# Side-chain recognition between a nanobody and an AtuA-like domain

The surface this nanobody covers is mostly β-strand, with a short helical stretch alongside, and mixes glycines, charged residues and hydrophobic side chains. It belongs to a bacterial AtuA-like ferredoxin-fold domain-containing protein. All structures here are computed, and every effect on binding is a prediction drawn from them, not a measurement.

Target sequence: MRIQLVRIAHARGGDKGDKADLGLFAYDVATYAVLKREVSAERVAAHFAGIAKGKVECFPLDNLLALKFVLHEALDGGAARSLRSDNLGKSLAAGLLRMEIEVPDDFPLRHPGPI

Starting nanobody: EVQLVESGGGLVQPGGSLRLSCAASGRTDSTNAMAWFRQAPGQEREFVAGILWDDGRTLYADSVRGRFTNSRDNSKNTLYLQMNSLRAEDTAVYYCAADFTQFLEFLQYAEIYKYWGQGTLVTVSS

Modelled complex:
């Protein structure tokens, strides 16, 4: 079945300068394995196309059951960037949770959706 | 480009103290995560201490908590590691690392760091 990430995971977002830092957290090892397989840097870059113009890096953090993403050139320079950066990290975390992946038809869901 | 140069390693007796320095030339606001890692012969590299530069919050490995103190001097772009009550098991090459995170708990993962120093040797021996 095709679901949004929010159904099985939670996310945190932060930003500094021209970078955004996203954490995608699984609640258990089985969910983490699904996230590692399905949520690649390439897919995240495609998902944010038109917002983040730079490279997306993915760092699996197995002991936390988390994927770290760094979005480069996610924040434009200058005064406009400072206004957007007030909420950019939170917005990107929510945006990440809207991403859809394929899971087995009876996979346990933890949260309502879609969002 | 960030460049990291460690110094302050040497030979010290058990129970002694050393202060390591990591000079971080080229550091910017978006290179806000710095950490110390160490590697003993035949061992994997392990986390020692990390700091978020902006607010100074620090994370310590359990093995060094209470004995080691991270600090920074913003005017010199320099990270310090004050090592007290040194033990033989603290013998290692100590590496400074730098990169980006907004999350304290991510500091402990060597995988997040692009920039590394060459290391400084600490030997704790009588």

Numbering runs sequentially along each chain, not by an antibody scheme. The binder's CDR3 supplies most of the interface, with help from CDR1 and CDR2. Each mutant is built on the current lead, initially the starting nanobody, and compared with it.

## 1. F106L and E111D

This pair of CDR3 substitutions is predicted to fall far short of the current lead. The binder's F106 lies across target G23, F25, L61, L64 and K68, whereas leucine reaches only L61. Position 111 merely grazes the target with either acid, and binder Q102 and Y109 also lose some packing. The likeliest cause is that leucine cannot cover the patch as a broad, flat ring does.

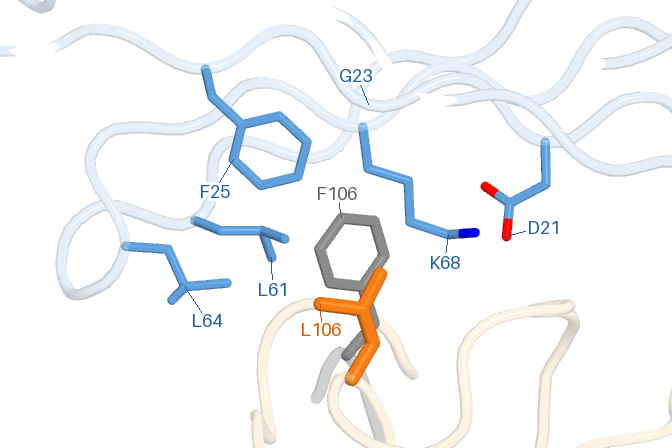
F106L beside target G23, F25, L61, L64 and K68, with the old side chain gray, the new one orange and target residues blue. Throughout, dashed lines are the polar contacts of just the one model drawn; a bond that most other predictions lack is treated as absent in the text.

## 2. S30Q and D54E

In a word, the prediction for S30Q in CDR1 with D54E in CDR2 is "worse". Binder position 30 trades packing against target K19 for a backbone hydrogen bond to it. E54 keeps the salt bridge to target K16 and adds packing there, as does binder N32. These contacts do not explain the decline.

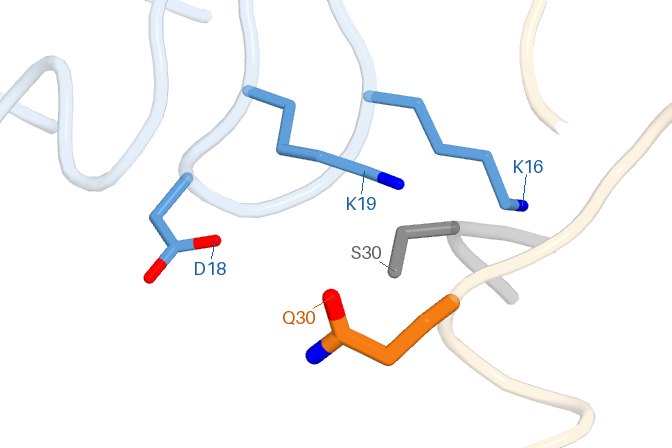
S30Q near target K16, D18 and K19.

## 3. F103H and Y109N

With both CDR3 substitutions made, the binder is expected to grip the target more tightly, and this mutant becomes the current lead. H103 still rests on target R12, G13 and D21, giving up L22 but hydrogen-bonding to the D21 backbone. N109 keeps target L61, releases L64 and hydrogen-bonds to N63, which binder Q108 now also engages. Amides can both donate and accept hydrogen bonds, so they plausibly suit this asparagine, though either substitution could be responsible.

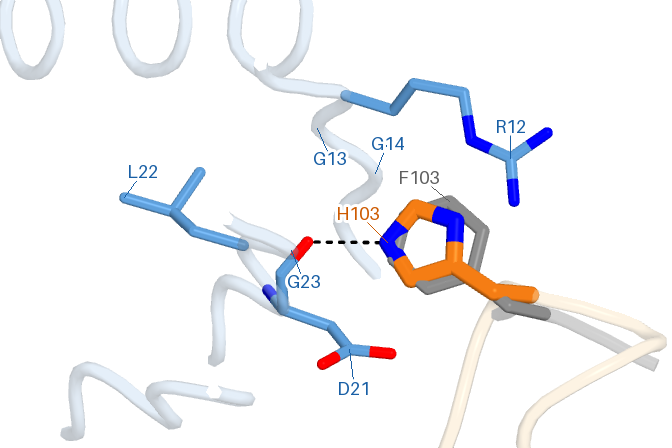
F103H beside target R12, G13, D21 and L22.

## 4. T101S and Q108Y

These CDR3 substitutions appear to leave predicted affinity much lower. Serine preserves the hydrogen bond that the binder's T101 makes to target D21. Tyrosine, however, forfeits Q108's bond to target N63 and finds no lasting contact. That loss is the visible suspect, although threonine's missing methyl group may also matter.

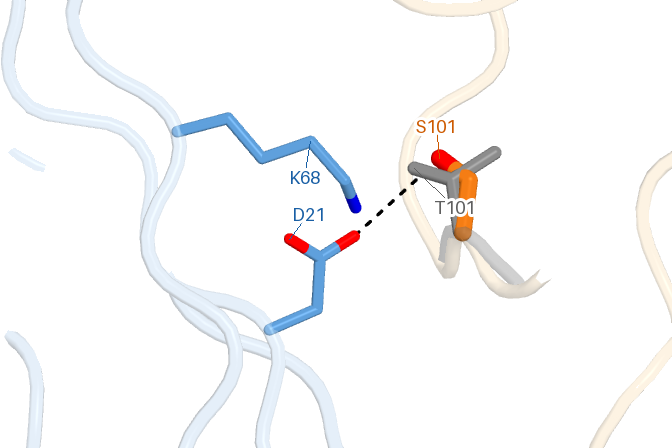
T101S near target D21 and K68.

## 5. F106L and I112V

Set against the current lead, this pair underperforms by a wide computed margin. The model cannot place the binder reliably, so the new contacts are unknown. Both substitutions shrink CDR3 side chains that lean on target K68, whose long aliphatic stem offers a packing surface. Too little hydrophobic bulk may remain.

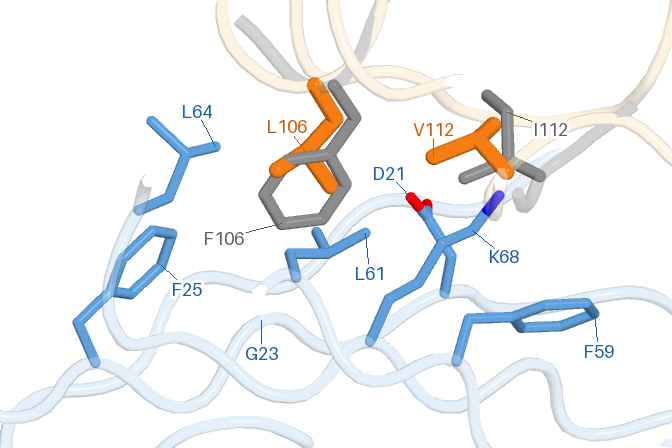
F106L and I112V near target G23, F25, L61, L64 and K68.

## 6. S30M and T101R

The computed verdict on S30M with T101R is "far worse", and no dependable binding mode emerges. In the lead, binder S30 touches target K19 and T101 hydrogen-bonds to D21. Arginine could in principle pair with that aspartate, but it may be too long for the space. Methionine's share of the effect is unknown.

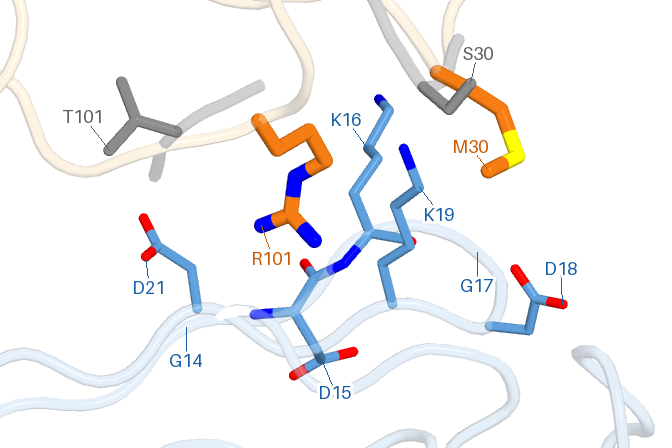
T101R and S30M, laid onto the earlier design's pose, near target K16, K19 and D21.

## 7. D54N and F106R

Once these substitutions are made, the binder is predicted to hold the target far more loosely. Its position is uncertain, but the lead's contacts suggest why. Asparagine removes the charge that pairs with target K16, while arginine brings a positive charge to a largely nonpolar patch beside target K68. Either could be costly.

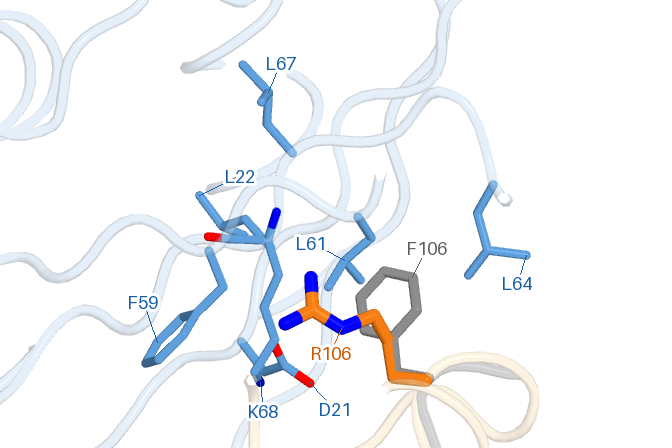
F106R, laid onto the earlier design's pose, near target L61, L64 and K68.

## 8. H103F and N109H

It would seem that this pair lowers the modelled affinity. F103 rests on target R12, G13 and D21 without histidine's backbone hydrogen bond. H109 packs against target L61 and L64, but neither it nor binder Q108 bonds to N63, and binder D29 loses touch with target K16. The lost hydrogen bonds may outweigh the added packing.

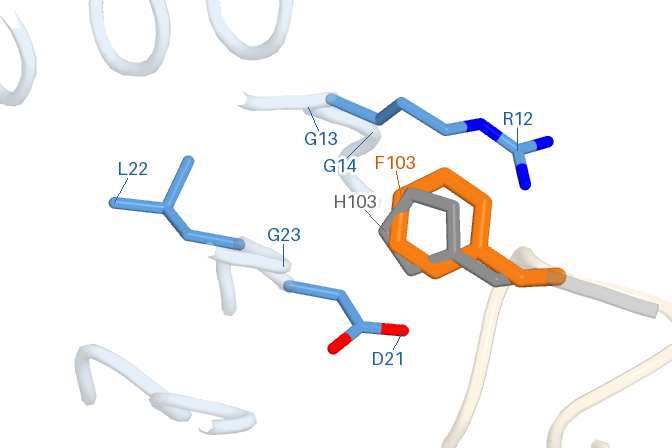
H103F beside target R12, G13, D21 and L22.

## 9. S30T and H103F

This combination is predicted to outperform the current lead, and takes its place. T30 packs against target K19 as serine did, with an extra methyl group. F103 gives up the hydrogen bond to the target's D21 backbone but recovers L22, and N109 is retained. Since H103F also occurs in mutant 8, the decline there more likely stems from N109H. How the present gain divides between T30 and F103 remains open.

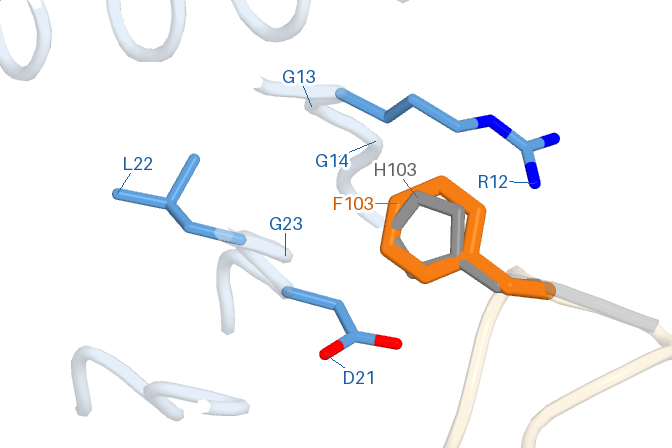
H103F among target R12, G13, D21 and L22.

## 10. F100N and N109T

"Much worse" sums up the prediction for these CDR3 substitutions, which yield no trustworthy pose. In the lead, the binder's F100 covers target K19, A20, D21 and V70, and its backbone hydrogen-bonds to K68. A small polar side chain probably cannot replace that ring, and threonine at 109 may not reach target N63.

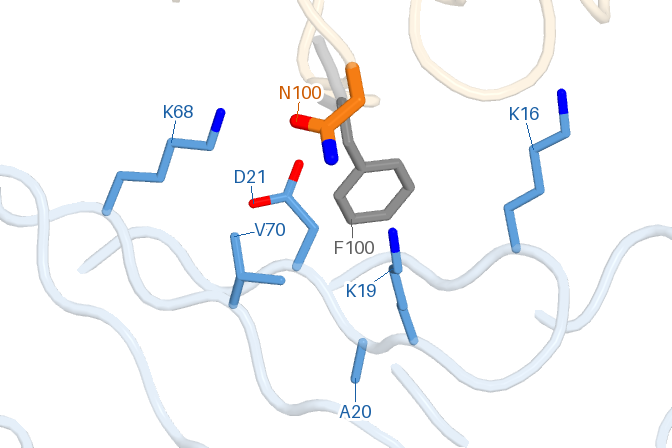
F100N near target K19, A20, D21, K68 and V70.

## 11. F100S and N109Q

With this pair in place, the expected grip is far weaker, and the complex is again poorly defined. Glutamine keeps an amide at binder position 109, though on a longer arm, while serine removes the ring over target A20 and V70. Loss of that ring, shared with mutant 10, is the simplest explanation, but is never tested alone.

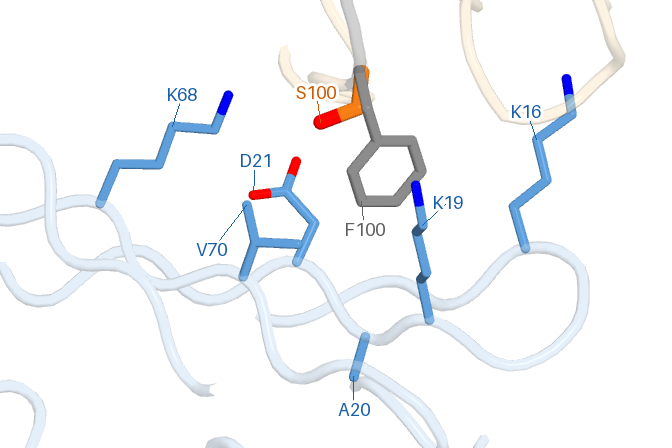
F100S near target K19, A20, D21, K68 and V70.

## 12. F106L and N109L

Predicted affinity appears to drop sharply with these two leucines, and the binder has no well-defined placement. L109 resembles asparagine in shape, but its side chain cannot hydrogen-bond to target N63. F106L has now fared badly alongside three different partners, which suggests that the ring itself matters.

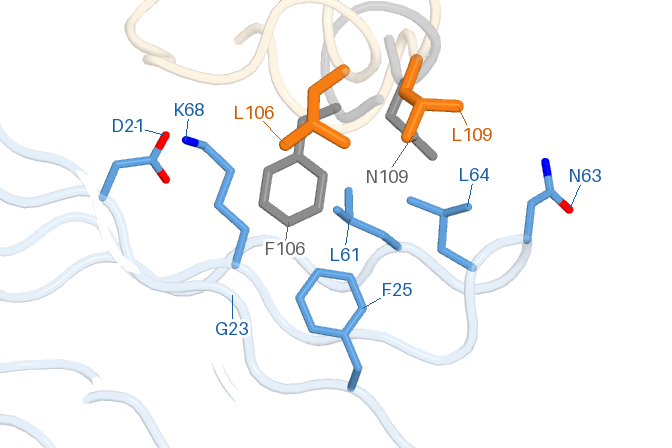
F106L and N109L near target F25, L61, N63, L64 and K68.

## 13. T101Y and I112E

This mutant ranks far below the current lead in the prediction, with no reliable pose to inspect. Tyrosine may crowd the site where binder T101 meets target D21. Glutamate might have paired with target K68, but it replaces the nonpolar surface that I112 presents to that lysine. The two effects cannot be separated.

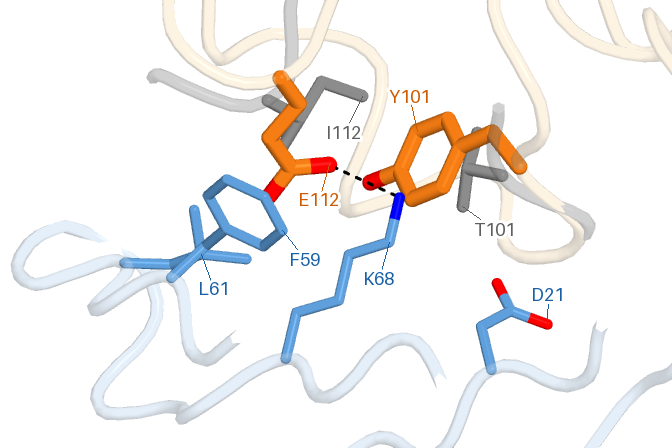
I112E and T101Y near target D21, F59, L61 and K68.

## 14. D54E and I112V

For these conservative substitutions, the computed outcome is "far worse". E54 keeps the salt bridge to target K16, and V112 touches L61 as well as K68. Binder F106 gains target A66, while binder Q102 stops packing against D15. Such modest shifts do not account for so large a drop, although each substitution also appears in an earlier unfavorable mutant.

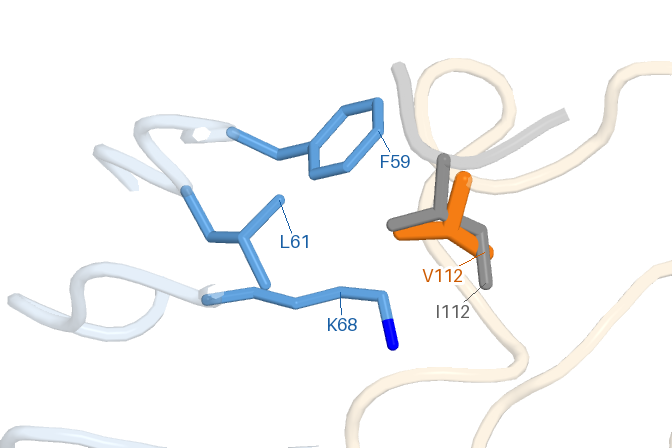
I112V beside target F59, L61 and K68.

## 15. T30E and N109Y

After these substitutions, the binder is expected to grip much less tightly. E30 still packs against target K19, and adds hydrogen bonds to it and to the D18 backbone. Y109 covers target L61 and L64, but N63 loses its bonds to binder positions 108 and 109, and binder F103 slips off target L22. As in mutant 8, a ring at 109 seems a poor exchange for the amide pairing, though E30 may contribute.

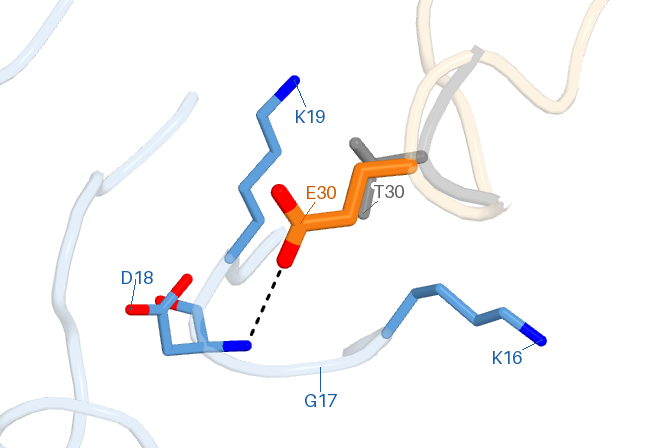
T30E near target K16, D18 and K19.

## What this target wants from a binder

The best design is mutant 9, predicted to bind far better than the starting nanobody through a confidently modelled interface. It differs from the start only by S30T and Y109N.

Final nanobody: EVQLVESGGGLVQPGGSLRLSCAASGRTDTTNAMAWFRQAPGQEREFVAGILWDDGRTLYADSVRGRFTNSRDNSKNTLYLQMNSLRAEDTAVYYCAADFTQFLEFLQNAEIYKYWGQGTLVTVSS

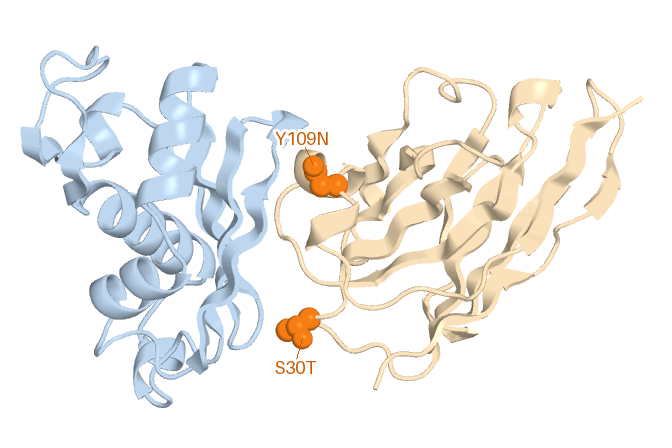
The whole final complex, with the target pale blue, the binder pale orange and side chains that differ from the start as orange spheres.

The predictions favor a CDR3 that lays phenylalanines on the target's strands: F100 over A20 and V70, F103 over R12, G13 and L22, and F106 over G23, F25, L61 and L64. Histidine appears tolerable at 103, and isoleucine is favored at 112 against target K68.

Around this core, the models favor well-matched polar groups. Binder T101 and Q102 hydrogen-bond to target D21, while Q108 and N109 engage target N63. Threonine at binder position 30 sits against target K19. Binder D54, E105 and K114 form salt bridges with target K16, R12 and E57, respectively, though the last two pairings are untested.

The predictions argue against removing the rings at binder positions 100 and 106, placing bulky residues at 101, lengthening the side chains at 30 and 54, replacing I112, or giving up the hydrogen bonds to target N63. Because every substitution comes paired with another, these preferences are inferences, firmest where the same pattern recurs across mutants.